The target is a DNA mismatch repair protein, or possibly one domain of it. Its binding site spans a set of strands and their adjoining loops, where hydrophobic side chains lie among charged ones.

Target sequence: MSDTLITSLPEVPYATPRLSSPRTHLVRASDHLWRVQDDDGRVLGHLRLVPHPLGIRYRAERLHLATATFRLVGDFWNPDDVVAALRAG

Starting nanobody sequence: QVQLQESGGGLVQAGGSLRLSCAASGFTITNYFVGWYRQAPGKEREFVAAIQSETGTYYADSVKGRFTISRDNAKNTVYLQMNSLKPEDTAVYYCAALDLGYWGGGAYWGQGTQVTVSS

Computed backbone of the complex, before any changes:
């Protein structure tokens, strides 16, 4: 049985993660949140920082037009995996 | 307090036009996804059109080429220009606003405006 470490996000803006894909970019929405956009300006979803006992993870949240909601897709260690997850839907 | 107020609905003959307005108060629509949805009696609410803060517009296939969504930031208002109206467009039209910069809840919804298209 292990205790869960409580980690918090930095109080200052986190540096924008770098993406490998040339056709997808991050547009900062807040200190720990980016819109994930394609070259046509379409918002695919969010990349959000979330704390984890072993570090900071990237949460993928997909924009769902039919219901006007963001839906959780998953948490990832690599920001490129967020983009891949948002595109796989 | 956050509010969305739809207006501009009414009765119109097929082939006619209407312009719906969604006026927002209590927040600034610049950082919001704002969409129009409609619901006919006995049917599920369906997506019609949406506009994002600074990027694209989105349309359901059934309205492409006939409807145009636009935004006036100075008036904090989103518009839906509906041309070439068909009886199938008859529904209560709702606007919804979703904060693109915050995860913590669903969209805010207006109370709706009735659009009736007669043949």
């Amino acid at each position: 049985m292990s205790d869960t470490l409580i980690t918090s996000l930095p109080e200052v803006p986190y540096a924008t993660p770098r993406l490998s894909s040339p056709r997808t970019h991050l547009v900062r929405a807040s200190d720990h949140l980016w819109r994930v956009q394609d070259d046509d300006g379409r918002v695919l979803g969010h990349l959000r920082l979330v704390p984890h006992p072993l570090g900071i993870r990237y949460r993928a949240e997909r924009l769902h037009l039919a219901t006007a909601t963001f839906r959780l897709v998953g948490d990832f260690w690599n920001p490129d995996d967020v983009v891949a997850a948002l595109r796989a839907g | 307090q956050v509010q969305l107020q739809e207006s501009g609905g009414g009765l119109v003959q097929a082939g006619g036009s209407l312009r719906l307005s969604c006026a927002a108060s209590g927040f600034t629509i610049t950082n919001y996804f704002v969409g129009w949805y409609r619901q006919a009696p006995g049917k599920e609410r369906e997506f019609v059109a949406a506009i994002q803060s600074e990027t694209g517009t989105y349309y359901a296939d059934s309205v492409k080429g006939r409807f145009t969504i636009s935004r006036d930031n100075a008036k904090n208002t989103v518009y839906l220009q509906m041309n070439s109206l068909k009886p199938e467009d008859t529904a209560v039209y709702y606007c919804a606003a979703l904060d693109l910069g915050y995860w913590g809840g669903g969209a805010y919804w207006g109370q709706g405006t009735q659009v009736t298209v007669s043949s």

All structures and outcomes described here are computed, and none has been measured. Residues are numbered sequentially along each chain, without an antibody numbering scheme.

The target's L63, L65, A68 and F70 form a hydrophobic patch, which the binder meets with CDR1, CDR3 and framework residues. CDR2 lies against the target loop containing R42 and V43, while CDR3 also reaches the target's strand residues R35, H46, R48 and E61. Each trial makes one mutation in the working design, meaning the best sequence so far, and is judged against it.

Trial 1 makes the mutation F33D in CDR1, where the binder's phenylalanine rests on target L63, L65 and A68. Predicted binding is weaker, and the mutation is dropped. The variant cannot be placed reliably on the target, but burying a carboxylate among hydrophobic side chains is probably costly.

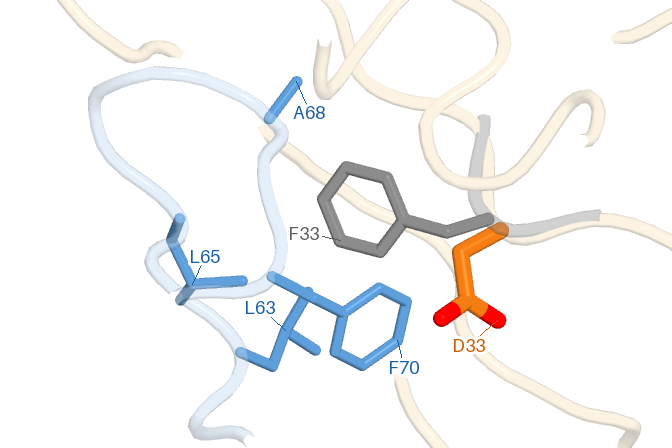
F33D laid onto the earlier pose near target L63, L65, A68 and F70, with the old side chain gray, the new one orange and target residues blue. These views use one predicted model apiece and draw its polar contacts as dashes; the text counts only contacts that most of the models share.

Trial 2 tests F33L, replacing the same ring on the same patch. Predicted binding is essentially unchanged, so F33 stays. Leucine touches only target L63, and binder Y37 loses its contact with target A66. Hydrophobic character seems to matter more here than the ring itself.

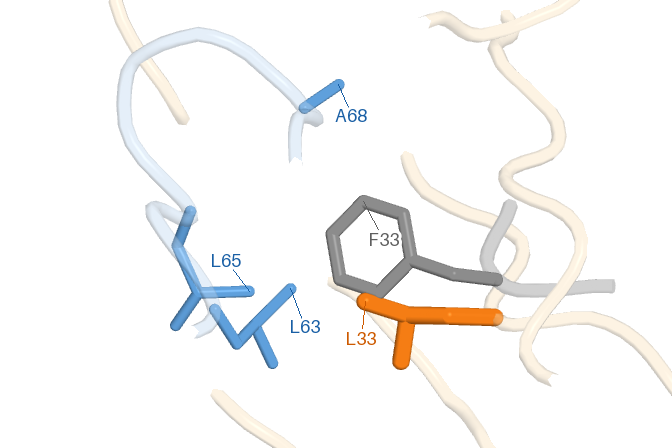
F33L beside target L63, L65 and A68.

In CDR3, L100 lies against target R35 and F70, and its backbone hydrogen bonds to target H46. Trial 3 introduces L100D. Computed binding goes down, and leucine is retained. No dependable pose emerges, but the cost of stripping water from aspartate may exceed any attraction to R35.

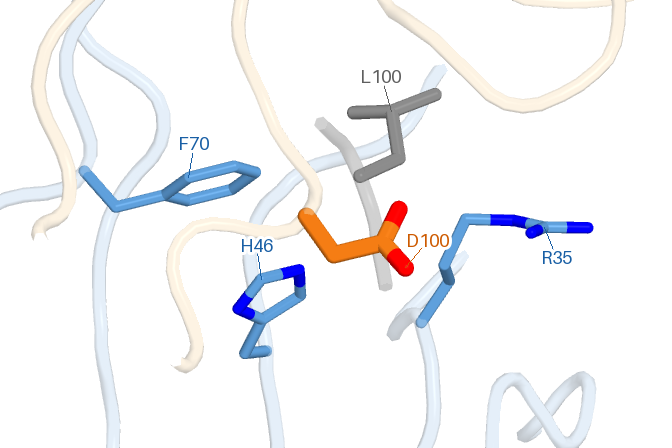
L100D superimposed on the earlier pose, with target R35, H46 and F70.

Trial 4, G101N, adds a side chain to a CDR3 glycine that only grazes target A29 and L33. Predicted binding is much stronger, and the mutation enters the working design. Asparagine sits against A29 and hydrogen bonds to target R35. Its amide oxygen is a good acceptor for arginine, which likely explains the gain.

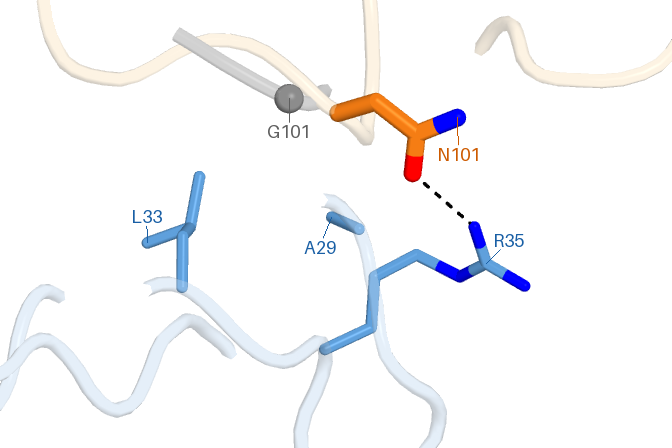
G101N with target A29, L33 and R35.

Trial 5 makes D99V at a CDR3 position that has only marginal contact with target F70. Computed binding goes down sharply, so D99 remains. The variant has no reliable pose, and the contacts do not explain the loss. The aspartate may help to shape the loop.

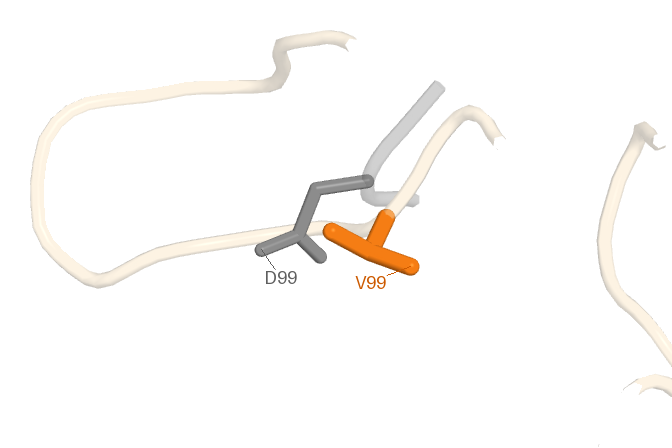
D99V, with no target residue close enough to be drawn.

The binder's Y102, also in CDR3, brushes target L33, H46 and F70. With Y102K in trial 6, predicted binding is improved, and the lysine is carried forward. It skims the same residues and target E61, while binder W103 gains contact with target A60. Attraction to the glutamate or a better seated loop could be responsible, although no salt bridge appears.

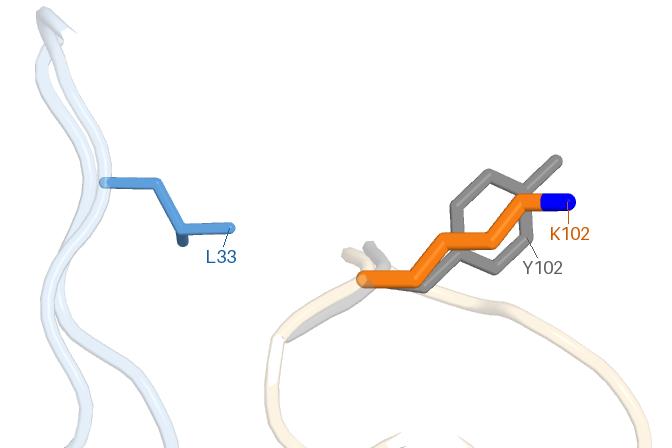
Y102K near target L33.

Trial 7 introduces Y58I in CDR2, where tyrosine leans on target R42 and L65. Predicted binding holds steady, and the working design keeps Y58. Isoleucine preserves both contacts, which suggests that nonpolar bulk suffices. A new backbone hydrogen bond between binder G105 and target F70 brings no evident net benefit.

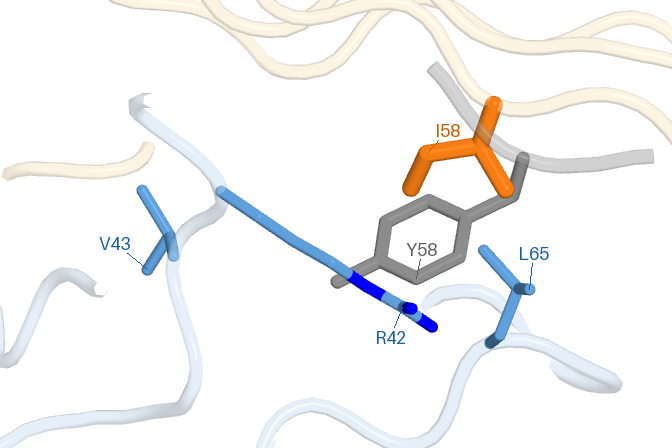
Y58I with target R42, V43 and L65.

In CDR3, W103 spreads across target L33, H46, R48, R59, A60 and E61. Trial 8 tests W103E. Predicted binding is reduced, and the mutation is set aside. Glutamate retains contact with L33 and R48 and forms a salt bridge to the latter. That pairing may not repay the cost of partly burying a charge near the target's own E61.

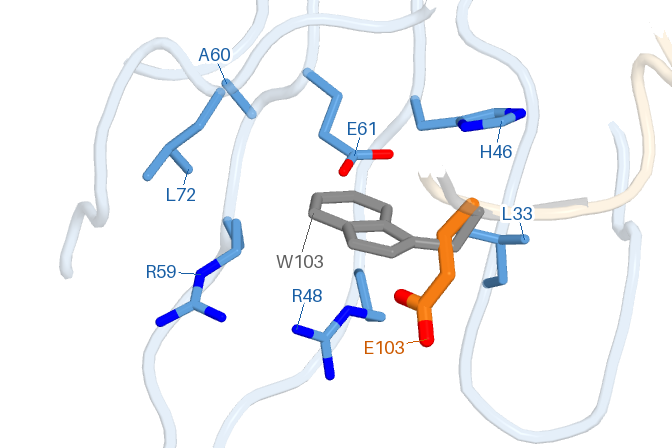
W103E among target residues including L33, H46, R48 and E61.

Trial 9 makes L100Q. In the current working design, this leucine contacts target V43 and still has its backbone bond to target H46. Computed binding stays about level, so leucine remains. Glutamine reproduces both interactions, implying that a neutral, flexible side chain of similar size serves equally well.

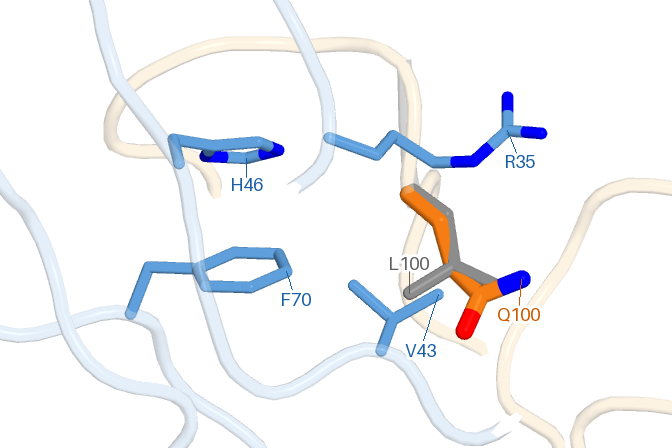
L100Q beside target R35, V43, H46 and F70.

Trial 10, L100F, places an aromatic ring at the same position beside target V43 and H46. Predicted binding is much weaker, and the variant is discarded. Phenylalanine keeps both interactions and adds contact with target R35, so the contacts alone do not account for the result. The rigid ring may crowd the arginine that binder N101 engages.

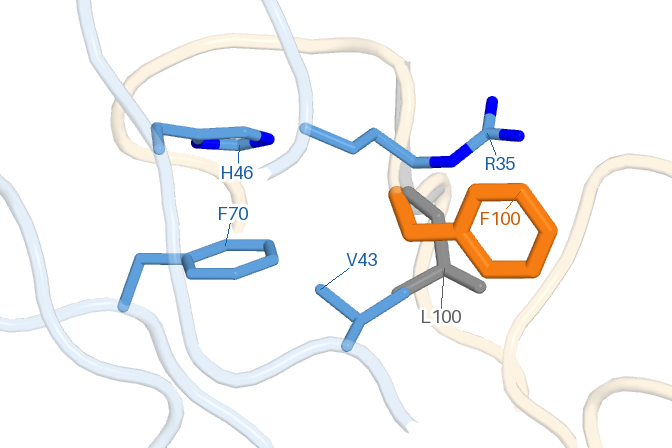
L100F beside target R35, V43, H46 and F70.

The CDR3 residue L98 nestles against target A68, T69 and F70. When trial 11 makes L98F, computed binding goes down, and L98 is kept. The ring trades T69 for target L63, and binder Y37 loses contact with target A66. The extra bulk probably disturbs how the binder sits on the patch.

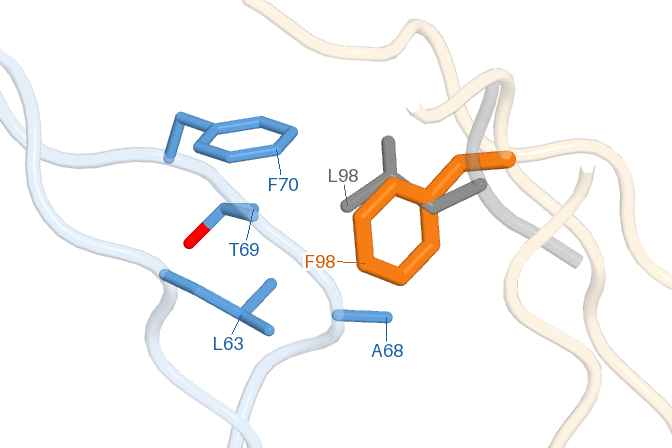
L98F with target L63, A68, T69 and F70.

Trial 12 tests N101L, replacing the asparagine that touches target A29 and hydrogen bonds to target R35. Predicted binding is greatly reduced, so asparagine stays. Leucine contacts both residues but cannot form the hydrogen bond. Because the two side chains are similar in size, the loss points to polarity.

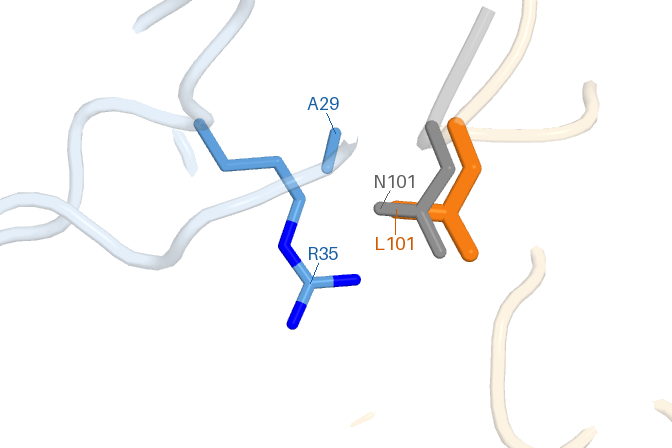
N101L with target A29 and R35.

Trial 13 exchanges the same partner of target A29 and R35 through N101R. Predicted binding is weaker, leaving the working design as it was. The new arginine makes only glancing contact with target A29, L33 and R35. It offers R35 no acceptor, and their like charges probably repel.

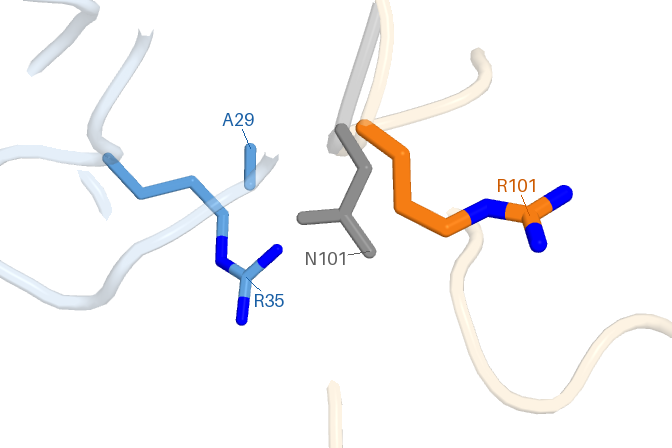
N101R with target A29 and R35.

Trial 14 makes A107W in CDR3, where alanine lightly touches target A68. Computed binding goes down steeply, and alanine is retained. With no trustworthy pose, the cause is uncertain, but tryptophan may be too large for a place where the two chains run close together.

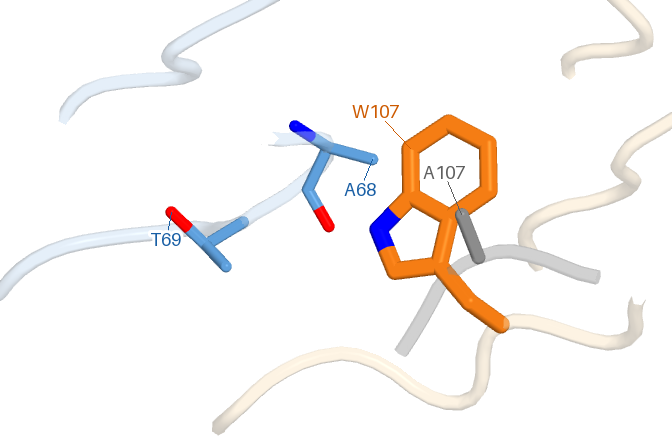
A107W near target A68 and T69.

In CDR2, G56 scarcely reaches the target loop residues D40, G41 and R42. Trial 15 introduces G56I. Computed binding goes up, and isoleucine joins the working design. It settles against G41 and R42, while binder T55 loses a hydrogen bond to the backbone of target D40. The added packing apparently outweighs that bond.

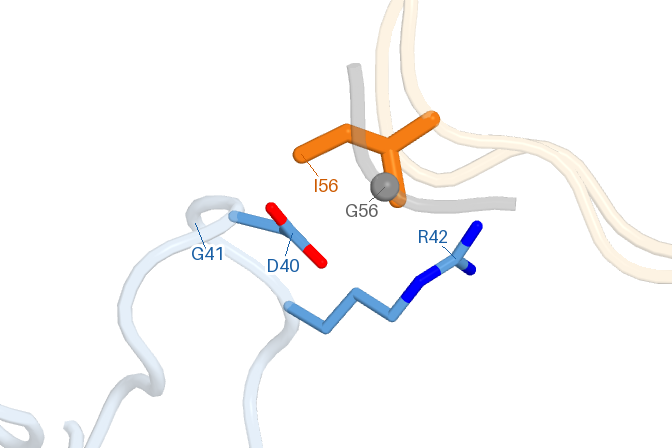
G56I beside target D40, G41 and R42.

Trial 16, N101S, shortens the side chain that meets target A29 and R35. Predicted binding is about the same, and N101 stays. Serine gives up A29 but keeps the hydrogen bond to R35, while binder L100 gains contacts with target L63 and F70. Serine and asparagine share a bond that glycine, leucine and arginine lack, making it the likely key to this position.

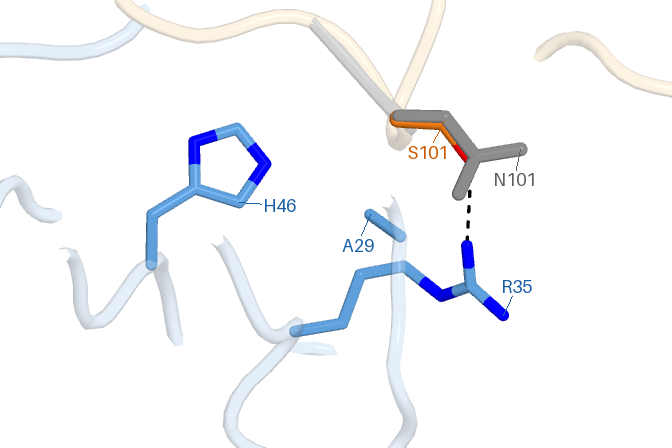
N101S with target A29, R35 and H46.

Trial 17 makes W103G, removing the ring system that covers target L33, H46, R48, R59, A60 and E61. Computed binding hardly moves, and tryptophan is kept. Glycine has only faint contact with L33, H46, R48 and E61, so the broad tryptophan footprint seems to contribute little net stability.

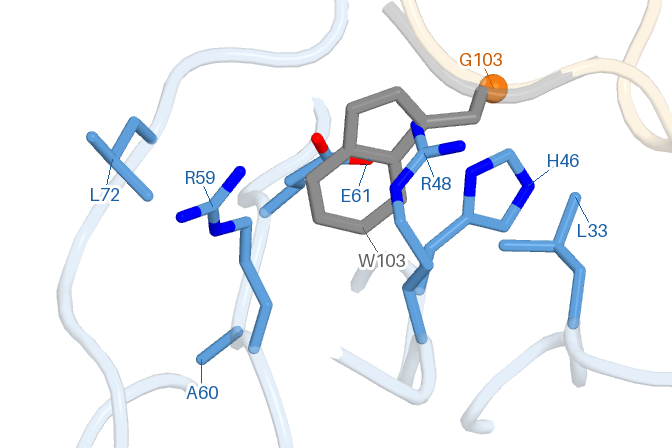
W103G among target residues including L33, H46, R48 and E61.

Trial 18 tests W103P on the same stretch of target strands. Predicted binding is effectively unchanged, and W103 remains. Proline rests on target L33 and R48. Since glycine and proline are both tolerated, the earlier loss with glutamate more likely reflects its charge than the missing ring.

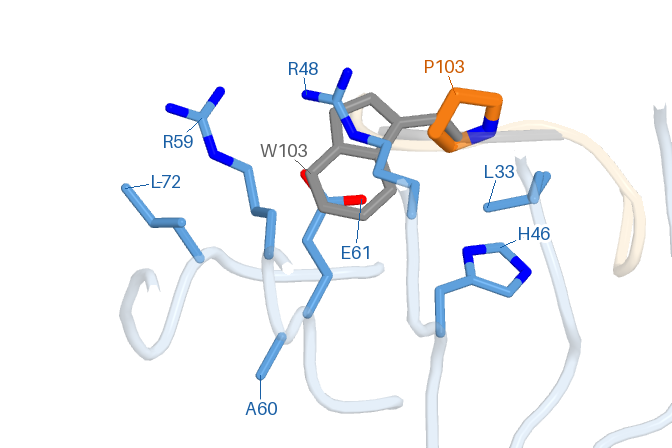
W103P among target residues including L33, H46, R48 and E61.

The best design overall carries G56I, G101N and Y102K. Its predicted binding is much stronger than that of the starting nanobody, and its interface is modelled with confidence.

Final sequence: QVQLQESGGGLVQAGGSLRLSCAASGFTITNYFVGWYRQAPGKEREFVAAIQSETITYYADSVKGRFTISRDNAKNTVYLQMNSLKPEDTAVYYCAALDLNKWGGGAYWGQGTQVTVSS

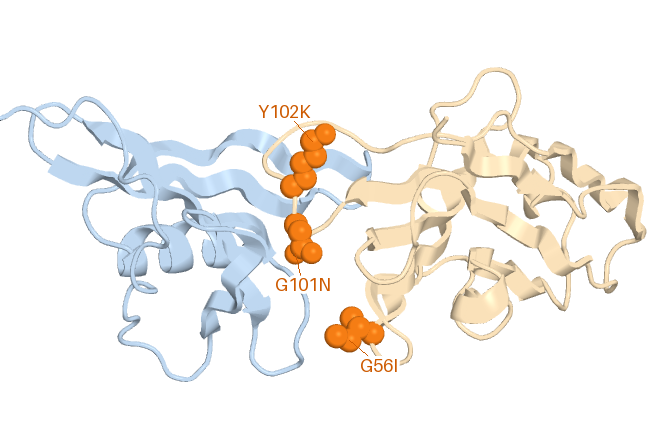
The final complex, with the target pale blue, the binder pale orange and the side chains that differ from the start shown as orange spheres.

Against this target, the predictions favor hydrophobic cover for the patch formed by L63, L65, A68 and F70. Phenylalanine or leucine serves at binder position 33, tyrosine or isoleucine serves at 58, and leucine is preferred to phenylalanine at 98. They also favor a small, neutral hydrogen bond acceptor at binder position 101 for target R35, isoleucine at 56 against target G41 and R42, and lysine over tyrosine at 102. Hydrogen bonds involving backbone atoms complete the modelled interface, including those from binder Y37, Q52, L100 and A107 to target L65, V43, H46 and A68, respectively.

On the binder, position 100 accepts leucine or glutamine, 103 does not need a large side chain, and D99 is best left in place. The predictions disfavor acidic residues at 33, 100 and 103, aromatic bulk at 98, 100 and 107, and a hydrophobic or positively charged side chain at 101.